A binder for this site has to cover exposed aromatic side chains while also satisfying the charged residues and backbone groups around them. The target is a flavin reductase like domain-containing protein from Negativicoccus succinicivorans, and the binder is a 71-residue minibinder.

Target sequence: MATEWNTLTPAEAAAKFIGAVRGGVFLTTGTLTEANSMYLNWGSIGYRWRRYVVTICVKPSRYTHELLEKRNEFTISVPLRDDYRSMLQYCGTHSGRDEDKITAAGLTLCAPKQGSTPVLGGTGWMHLECRTLQSLAFPKESLDPEIFSFFYDRDPDDVHTFYVAEIMSAYEV

Starting binder: MIKITEKEFKNPTRIDVEINGKIFTAVPANDDSESLDLPGGKYAYMNEDGNLVAYFDTFEEFLEFAKELAK

Computed backbone of the complex, before any changes:
């Protein structure tokens, strides 16, 4: 079975991630038989602990948060084709707690290249296989008051948990 | 029942619409048109995570989107 891959260095992948994240990406956690994918359009990149890292954030109330707290891995799939947009929208408006969201969105799963967390199947992706190095929930008092009011005024105890993760493998397919 | 609450933050503006007890938030779709092949528009639906999920040219289009989600 031939799959065309374009392997990226962690530095190249981090740069492409930050350029793409505002358009929406998929965060996947779990296993091939029990996975969940979530829409994200927030993120950051860094160089810490002599590693290129990405940071994603998830609210404690989300199903994905429960899964991330149980595992030290996740994958990010960046769509490189426009026809994934409706699937992004589906994942951004539905909860995997209530349904098999991956199947309902019309997505499939594929085995990862290095880790144990699946990536999304098919072509037209940049995949990042990530290992969580740090999870961090900030005290709500540490947030700028305008930021806190804008994003959290209705659920002030549901401030995002930030997951800082090493990019273990990155490739386009 | 539909309730519309507009909050004026320093920047950006946030509009909350309550439909059938559920809250749907629209924000300005500032600056997204240049970074990806996204639809142009004046409004974006911001989901509960703060992510911008869908884009609309008019508030009426956003409202129809929110009504469908509220079903």
């Amino acid at each position: 079975m031939a799959t065309e891959w374009n392997t990226l260095t962690p530095a190249e992948a981090a740069a492409k991630f930050i350029g793409a994240v505002r358009g929406g990406v998929f965060l996947t956690t779990g296993t091939l038989t029990e996975a969940n994918s979530m829409y994200l359009n927030w993120g950051s990149i860094g160089y810490r602990w002599r590693r290129y890292v990405v940071t994603i954030c998830v609210k404690p109330s989300r199903y994905t948060h429960e899964l991330l707290e149980k595992r030290n891995e996740f994958t990010i799939s960046v769509p490189l084709r426009d026809d994934y947009r409706s699937m992004l929208q589906y994942c951004g408006t539905h909860s995997g707690r209530d349904e098999d969201k991956i199947t309902a969105a019309g997505l499939t799963l594929c085995a990862p290249k290095q880790g144990s967390t699946p990536v999304l199947g098919g072509t037209g992706w940049m995949h990042l296989e990530c290992r969580t190095l740090q999870s961090l929930a900030f005290p709500k008092e540490s947030l700028d008051p305008e930021i806190f009011s804008f994003f959290y005024d209705r659920d002030p105890d549901d401030v995002h948990t930030f997951y800082v993760a090493e990019i273990m493998s990155a490739y386009e397919v | 029942m539909i309730k519309i609450t507009e909050k004026e933050f320093k920047n950006p503006t946030r509009i909350d619409v309550e439909i059938n007890g559920k809250i749907f938030t629209a924000v300005p779709a500032n600056d997204d048109s240049e970074s990806l092949d996204l639809p142009g528009g004046k409004y974006a639906y911001m989901n509960e995570d703060g992510n911008l999920v869908a884009y609309f040219d008019t508030f009426e289009e956003f409202l129809e989107f929110a009504k469908e989600l509220a079903k």

All structures and outcomes here are computed predictions, not laboratory measurements. Each step makes changes to the binder and is compared with the reference, the best design up to that point.

## Step 1: E48D and L52Q

Both positions are in a binder loop. E48 has a backbone hydrogen bond to target K59 and a salt bridge with R62, while L52 bonds through its backbone to target Y39 and N41. The variant's predicted affinity is about level with the reference, which stays.

D48 trades the salt bridge for a backbone bond to R62, and Q52 keeps the bonds L52 made. Backbone contacts probably explain the tolerance, since they need no particular side chain.

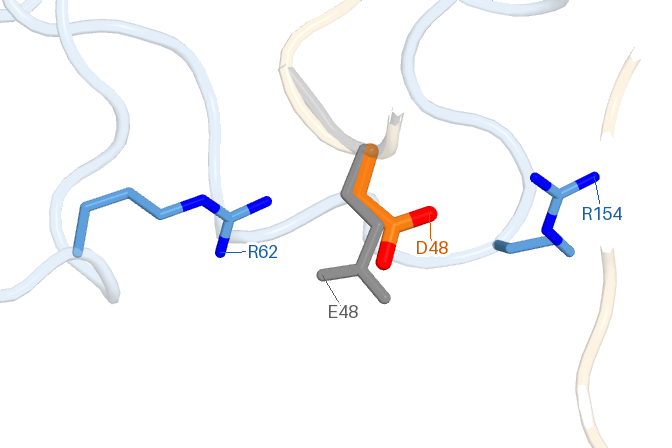
E48D near target R62 and R154, with the old side chain gray, the new one orange and target residues blue. Each close-up shows one of several predicted models, with close polar atoms joined by dashes; the text counts only contacts that most of the models share.

## Step 2: R14V, D37E and L69A

Strand residue R14 lies against target F150, bonds to its backbone and pairs with D153, though it is also near the positive R154. Loop residue D37 has no steady contact, and helix residue L69 rests on target T93. With these changes, the binder is predicted to underperform the reference.

No reliable bound arrangement emerges. Losing arginine's polar contacts is a plausible cause, but the three changes cannot be separated.

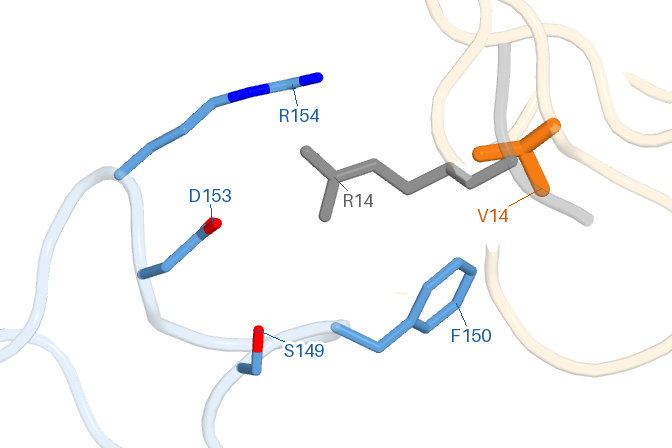
R14V with target S149, F150, D153 and R154.

## Step 3: L38D, G50M and V53D

In the binder's loops, L38 grazes target G23 and G50 makes a backbone bond to W42. Strand residue V53 packs against target Y39, Q89 and G92. Predicted affinity is compromised, and the changes are dropped.

The binder cannot be placed with confidence. Aspartate may be costly to bury where valine sat, and methionine may crowd a space suited to glycine.

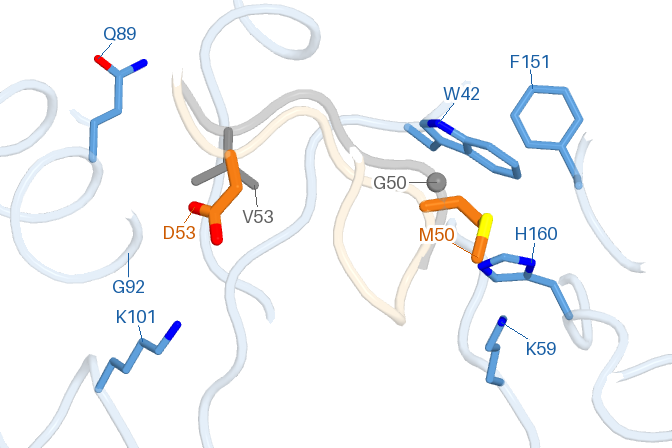
V53D and G50M among target residues including W42, Q89 and G92.

## Step 4: K10S and N51F

Loop residue K10 touches target E146 and makes a backbone bond to it. N51, in another loop, lies against target Y39 and L40 and bonds to the N41 backbone. In silico, affinity improves, and this variant becomes the reference.

S10 adds a side-chain hydrogen bond to E146. F51 gives up the bond to N41 but packs against Y39, L40, N41, W42 and C57, while binder D49 loses touch with target M38. The ring probably fills a largely nonpolar pocket better than asparagine, although serine may also contribute.

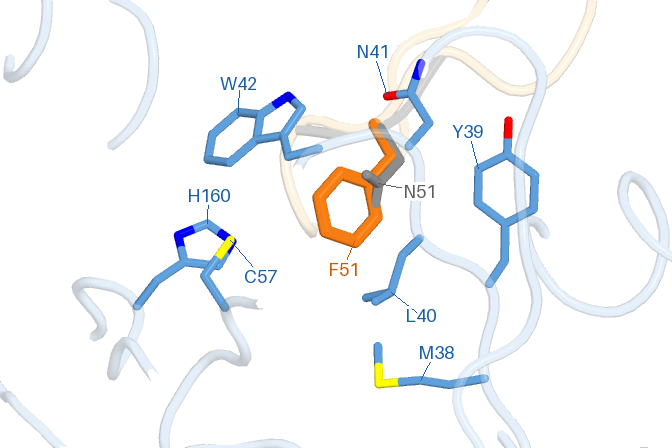
N51F with target residues including Y39, L40, N41, W42 and C57.

## Step 5: D49N and F51L

Loop residue D49 forms a salt bridge with target R62 and a backbone bond to H160. F51 occupies the pocket by target W42. The predicted interface is far worse than that of the reference.

No dependable binding mode is found. Removing a charge and shrinking the pocket residue may weaken two neighboring anchors at once.

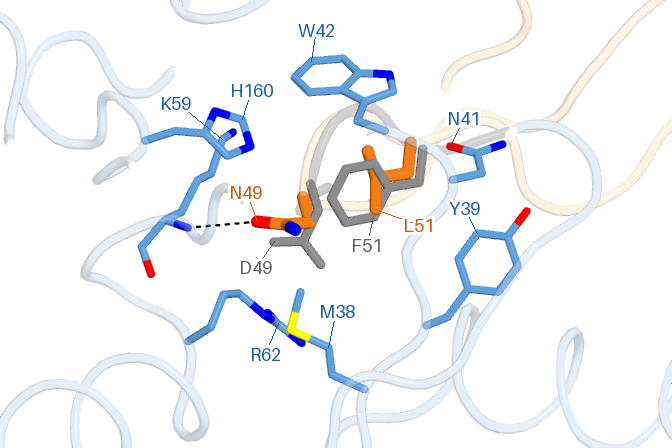
F51L and D49N with target residues including Y39, W42, R62 and H160.

## Step 6: K7Q and F65N

Strand residue K7 pairs with target D153, and helix residue F65 lightly touches target Q89 and T93. The variant shows a large loss in predicted affinity.

Its position on the target is uncertain. Glutamine cannot form the salt bridge, and asparagine may disturb nonpolar packing around the binder's helix. Either could be responsible.

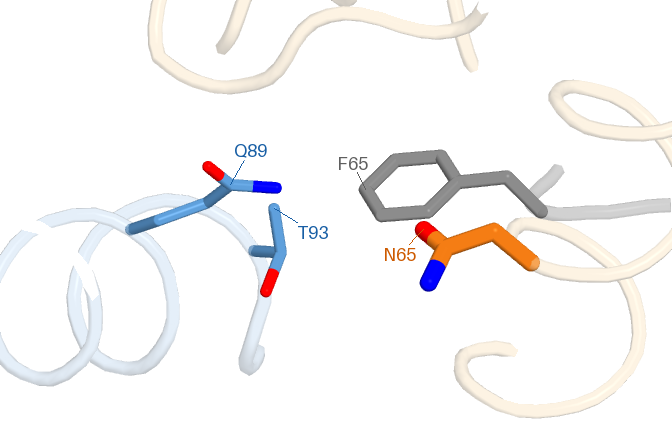
F65N with target Q89 and T93.

## Step 7: P28A and L52M

Strand residue P28 has no steady target contact, and L52 makes backbone bonds to target Y39 and N41. With these changes, the binder is predicted to outperform the reference and replaces it.

A28 remains without steady contact and M52 makes the same bonds, so the contacts do not explain the gain.

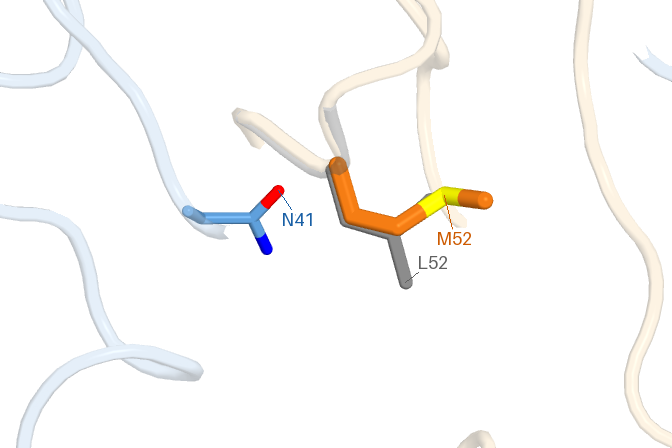
L52M with target N41.

## Step 8: D49N and A54P

D49 holds its salt bridge with target R62, and strand residue A54 lies against target Q89. Predicted affinity falls, so the reference stands.

N49 keeps the H160 bond but offers R62 only a neutral hydrogen bond. P54 still touches Q89. Binder E48 loses a backbone bond to R62, and L69 leaves target T93. The missing charge or proline's strain on the strand could be the cause. Because D49N still allows a bound structure here, F51L probably contributed to the loss in step 5.

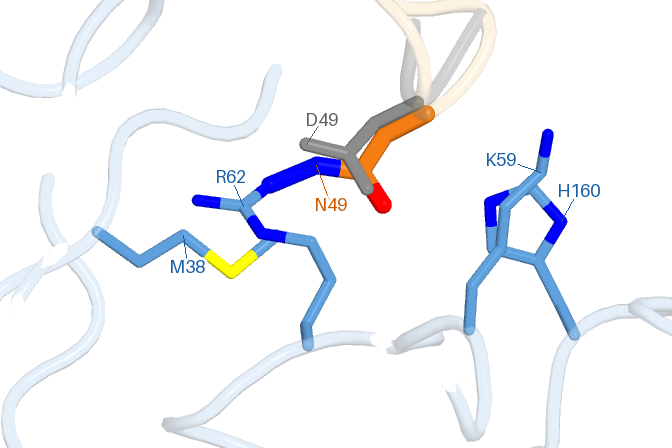
D49N with target M38, K59, R62 and H160.

## Step 9: R14H and D16T

R14 bonds to the backbone of target S149 and F150 and pairs with D153. On the same strand, D16 pairs with target R154. Computed affinity declines relative to the reference.

H14 keeps its contacts with F150 but loses S149 and D153, and T16 only brushes R154. The loss of both salt bridges is the likely reason.

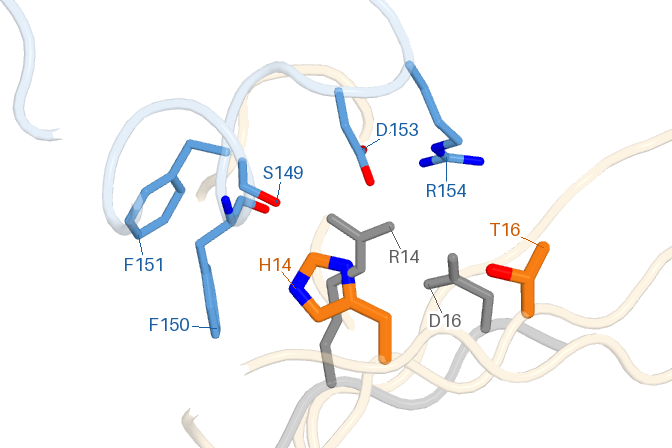
R14H and D16T with target S149, F150, F151, D153 and R154.

## Step 10: F9V and D49E

Loop residue F9 covers target E146, S149 and F150, while D49 engages target R62 and H160. The interface is predicted to be worse than that of the reference.

V9 reaches only F150. E49 keeps the salt bridge and adds contacts with target M38, K59 and H160. Binder K7 gains a bond to S149, but S10 and E48 lose backbone bonds to E146 and R62. Reduced coverage at position 9 may outweigh the additions, or the longer acid may shift its loop.

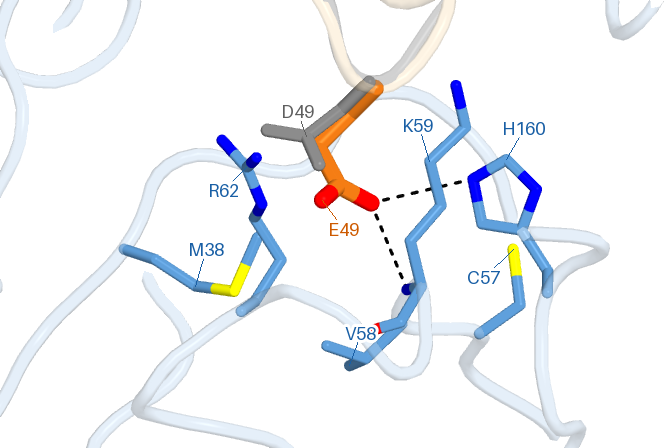
D49E with target residues including M38, K59, R62 and H160.

## Step 11: L36F and F51N

Loop residue L36 skims target R22, and F51 packs against target Y39, L40, W42 and C57. This variant gives a loss in predicted affinity.

F36 makes no steady contact. N51 regains its bond to the N41 backbone but reaches neither W42 nor C57, suggesting that the bond is a poor exchange for filling the pocket.

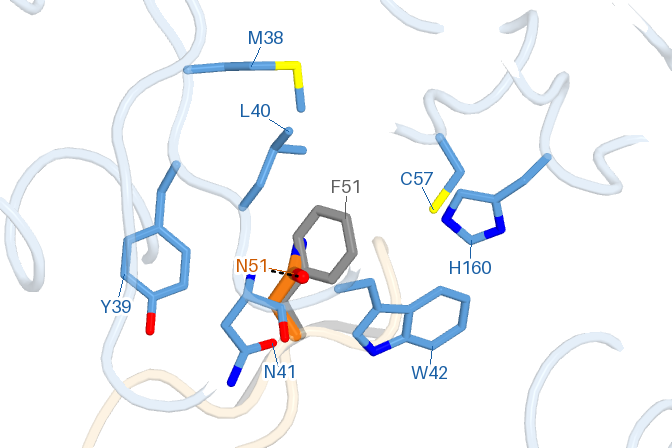
F51N with target residues including Y39, L40, N41, W42 and C57.

## Step 12: S10K and F51N

These changes reverse step 4. S10 bonds to target E146 through side chain and backbone, and F51 sits against target W42 and C57. With both reverted, the binder is expected to underperform the reference.

K10 hardly meets E146, N51 again misses W42 and C57, and binder E48 loses its backbone bond to R62. F51N is shared with step 11, which supports a role for the ring but leaves serine's contribution unresolved.

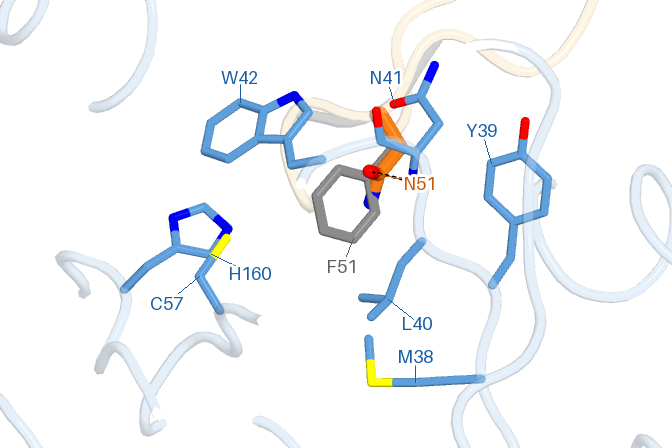
F51N with target residues including N41, W42, C57 and H160.

## Step 13: D49E and F51E

D49 pairs with target R62, next to F51 in the W42 pocket. Predicted affinity is reduced, and neither change is kept.

E49 again makes extra contacts, binder K7 gains its bond to S149, and E48 loses its bond to R62. E51 bonds to the N41 backbone and, like asparagine, misses W42 and C57. An acid probably suits this pocket poorly, although D49E may share the blame.

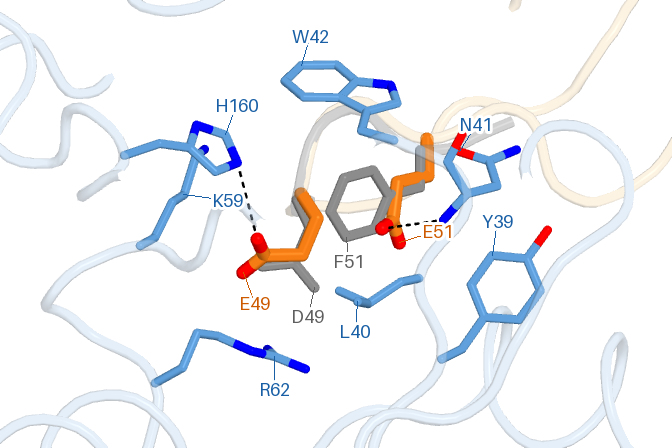
D49E and F51E with target residues including N41, W42, R62 and H160.

## Step 14: R14M and L38D

R14 links target S149, F150 and D153, whereas L38 has only marginal contact with target R22. In silico, affinity drops below that of the reference.

M14 retains only the packing against F150, D38 grazes R22 and G23, and binder F65 loses contact with T93. Methionine supplies length without charge or hydrogen-bond donors, which suggests that arginine's polar tip matters. L38D remains a possible contributor.

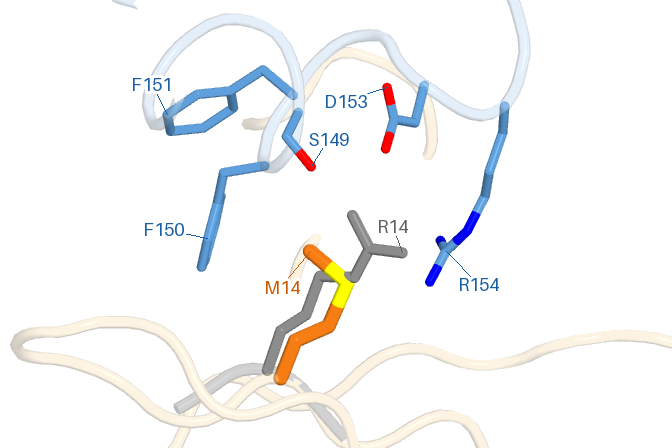
R14M with target S149, F150, F151, D153 and R154.

## Step 15: P12W, I23V and F65Y

Strand residues P12 and I23 lie against target F150 and R154 respectively, and F65 rests on target T93. The predicted interface is better than that of the reference, and all three changes are carried forward.

W12 and Y65 keep the same partners, while V23 only brushes R154. Binder K7 gains a bond to S149, and R14 stops packing against F150. Tryptophan may cover F150 more fully than proline, but no change is tested alone.

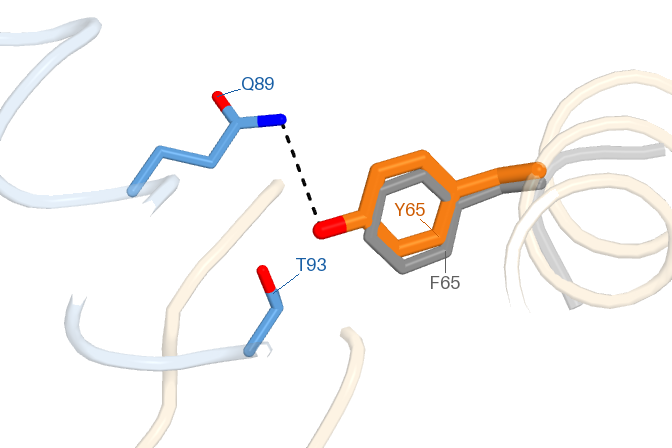
F65Y with target Q89 and T93.

## Step 16: L36Y and Y65F

L36 makes glancing contact with target R22, and Y65 packs against target T93. The variant reaches rough parity in predicted affinity, so the reference is retained.

Y36 makes a backbone bond to R22, and F65 keeps the T93 contact. The hydroxyl at position 65 appears dispensable, unless the two changes offset each other.

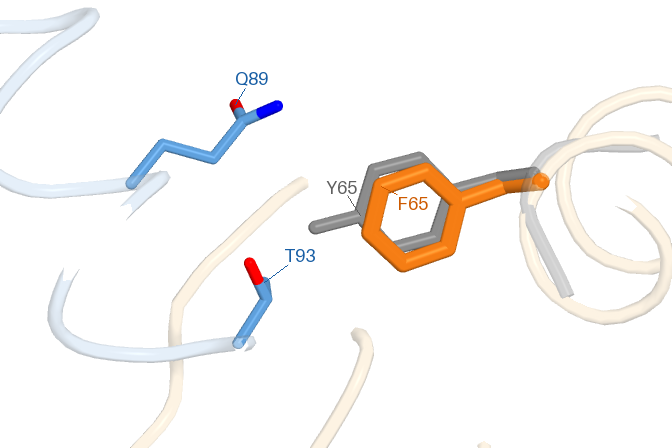
Y65F with target Q89 and T93.

## What the target wants

The best design comes from step 15 and carries K10S, P12W, I23V, P28A, N51F, L52M and F65Y. It is predicted to bind far better than the starting binder, with a confidently modelled interface.

Final binder: MIKITEKEFSNWTRIDVEINGKVFTAVAANDDSESLDLPGGKYAYMNEDGFMVAYFDTFEEFLEYAKELAK

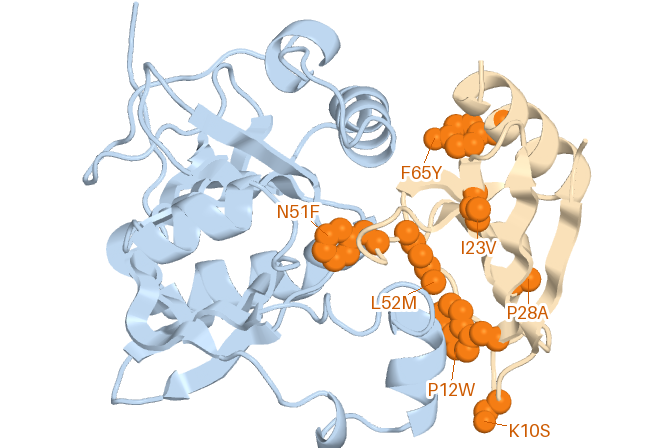
The final complex, with the target pale blue, the binder pale orange and side chains that differ from the start as orange spheres.

The predictions favor phenylalanine at binder position 51, against target Y39, L40, W42 and C57. Around it, they favor keeping D49 paired with target R62 and V53 packed against Y39, Q89 and G92. Positions 48 and 52 bond through the backbone and tolerate some variation, with methionine preferred at 52 so far.

Target F150 is best served in these models by nonpolar cover from binder F9, W12, V27 and M46. At the edges of that patch, binder K7 and R14 pair with target D153, D16 pairs with R154, and S10 bonds to E146. Either phenylalanine or tyrosine at position 65 suits target T93, alongside binder Y45 and L69.

The predictions disfavor variants that put leucine or a polar residue at 51, replace D49, shrink F9, remove the charges at 7, 14 or 16, or bring polar groups to 53 or 65 in place of valine or the ring. These changes all came with others, so their individual effects remain inferred.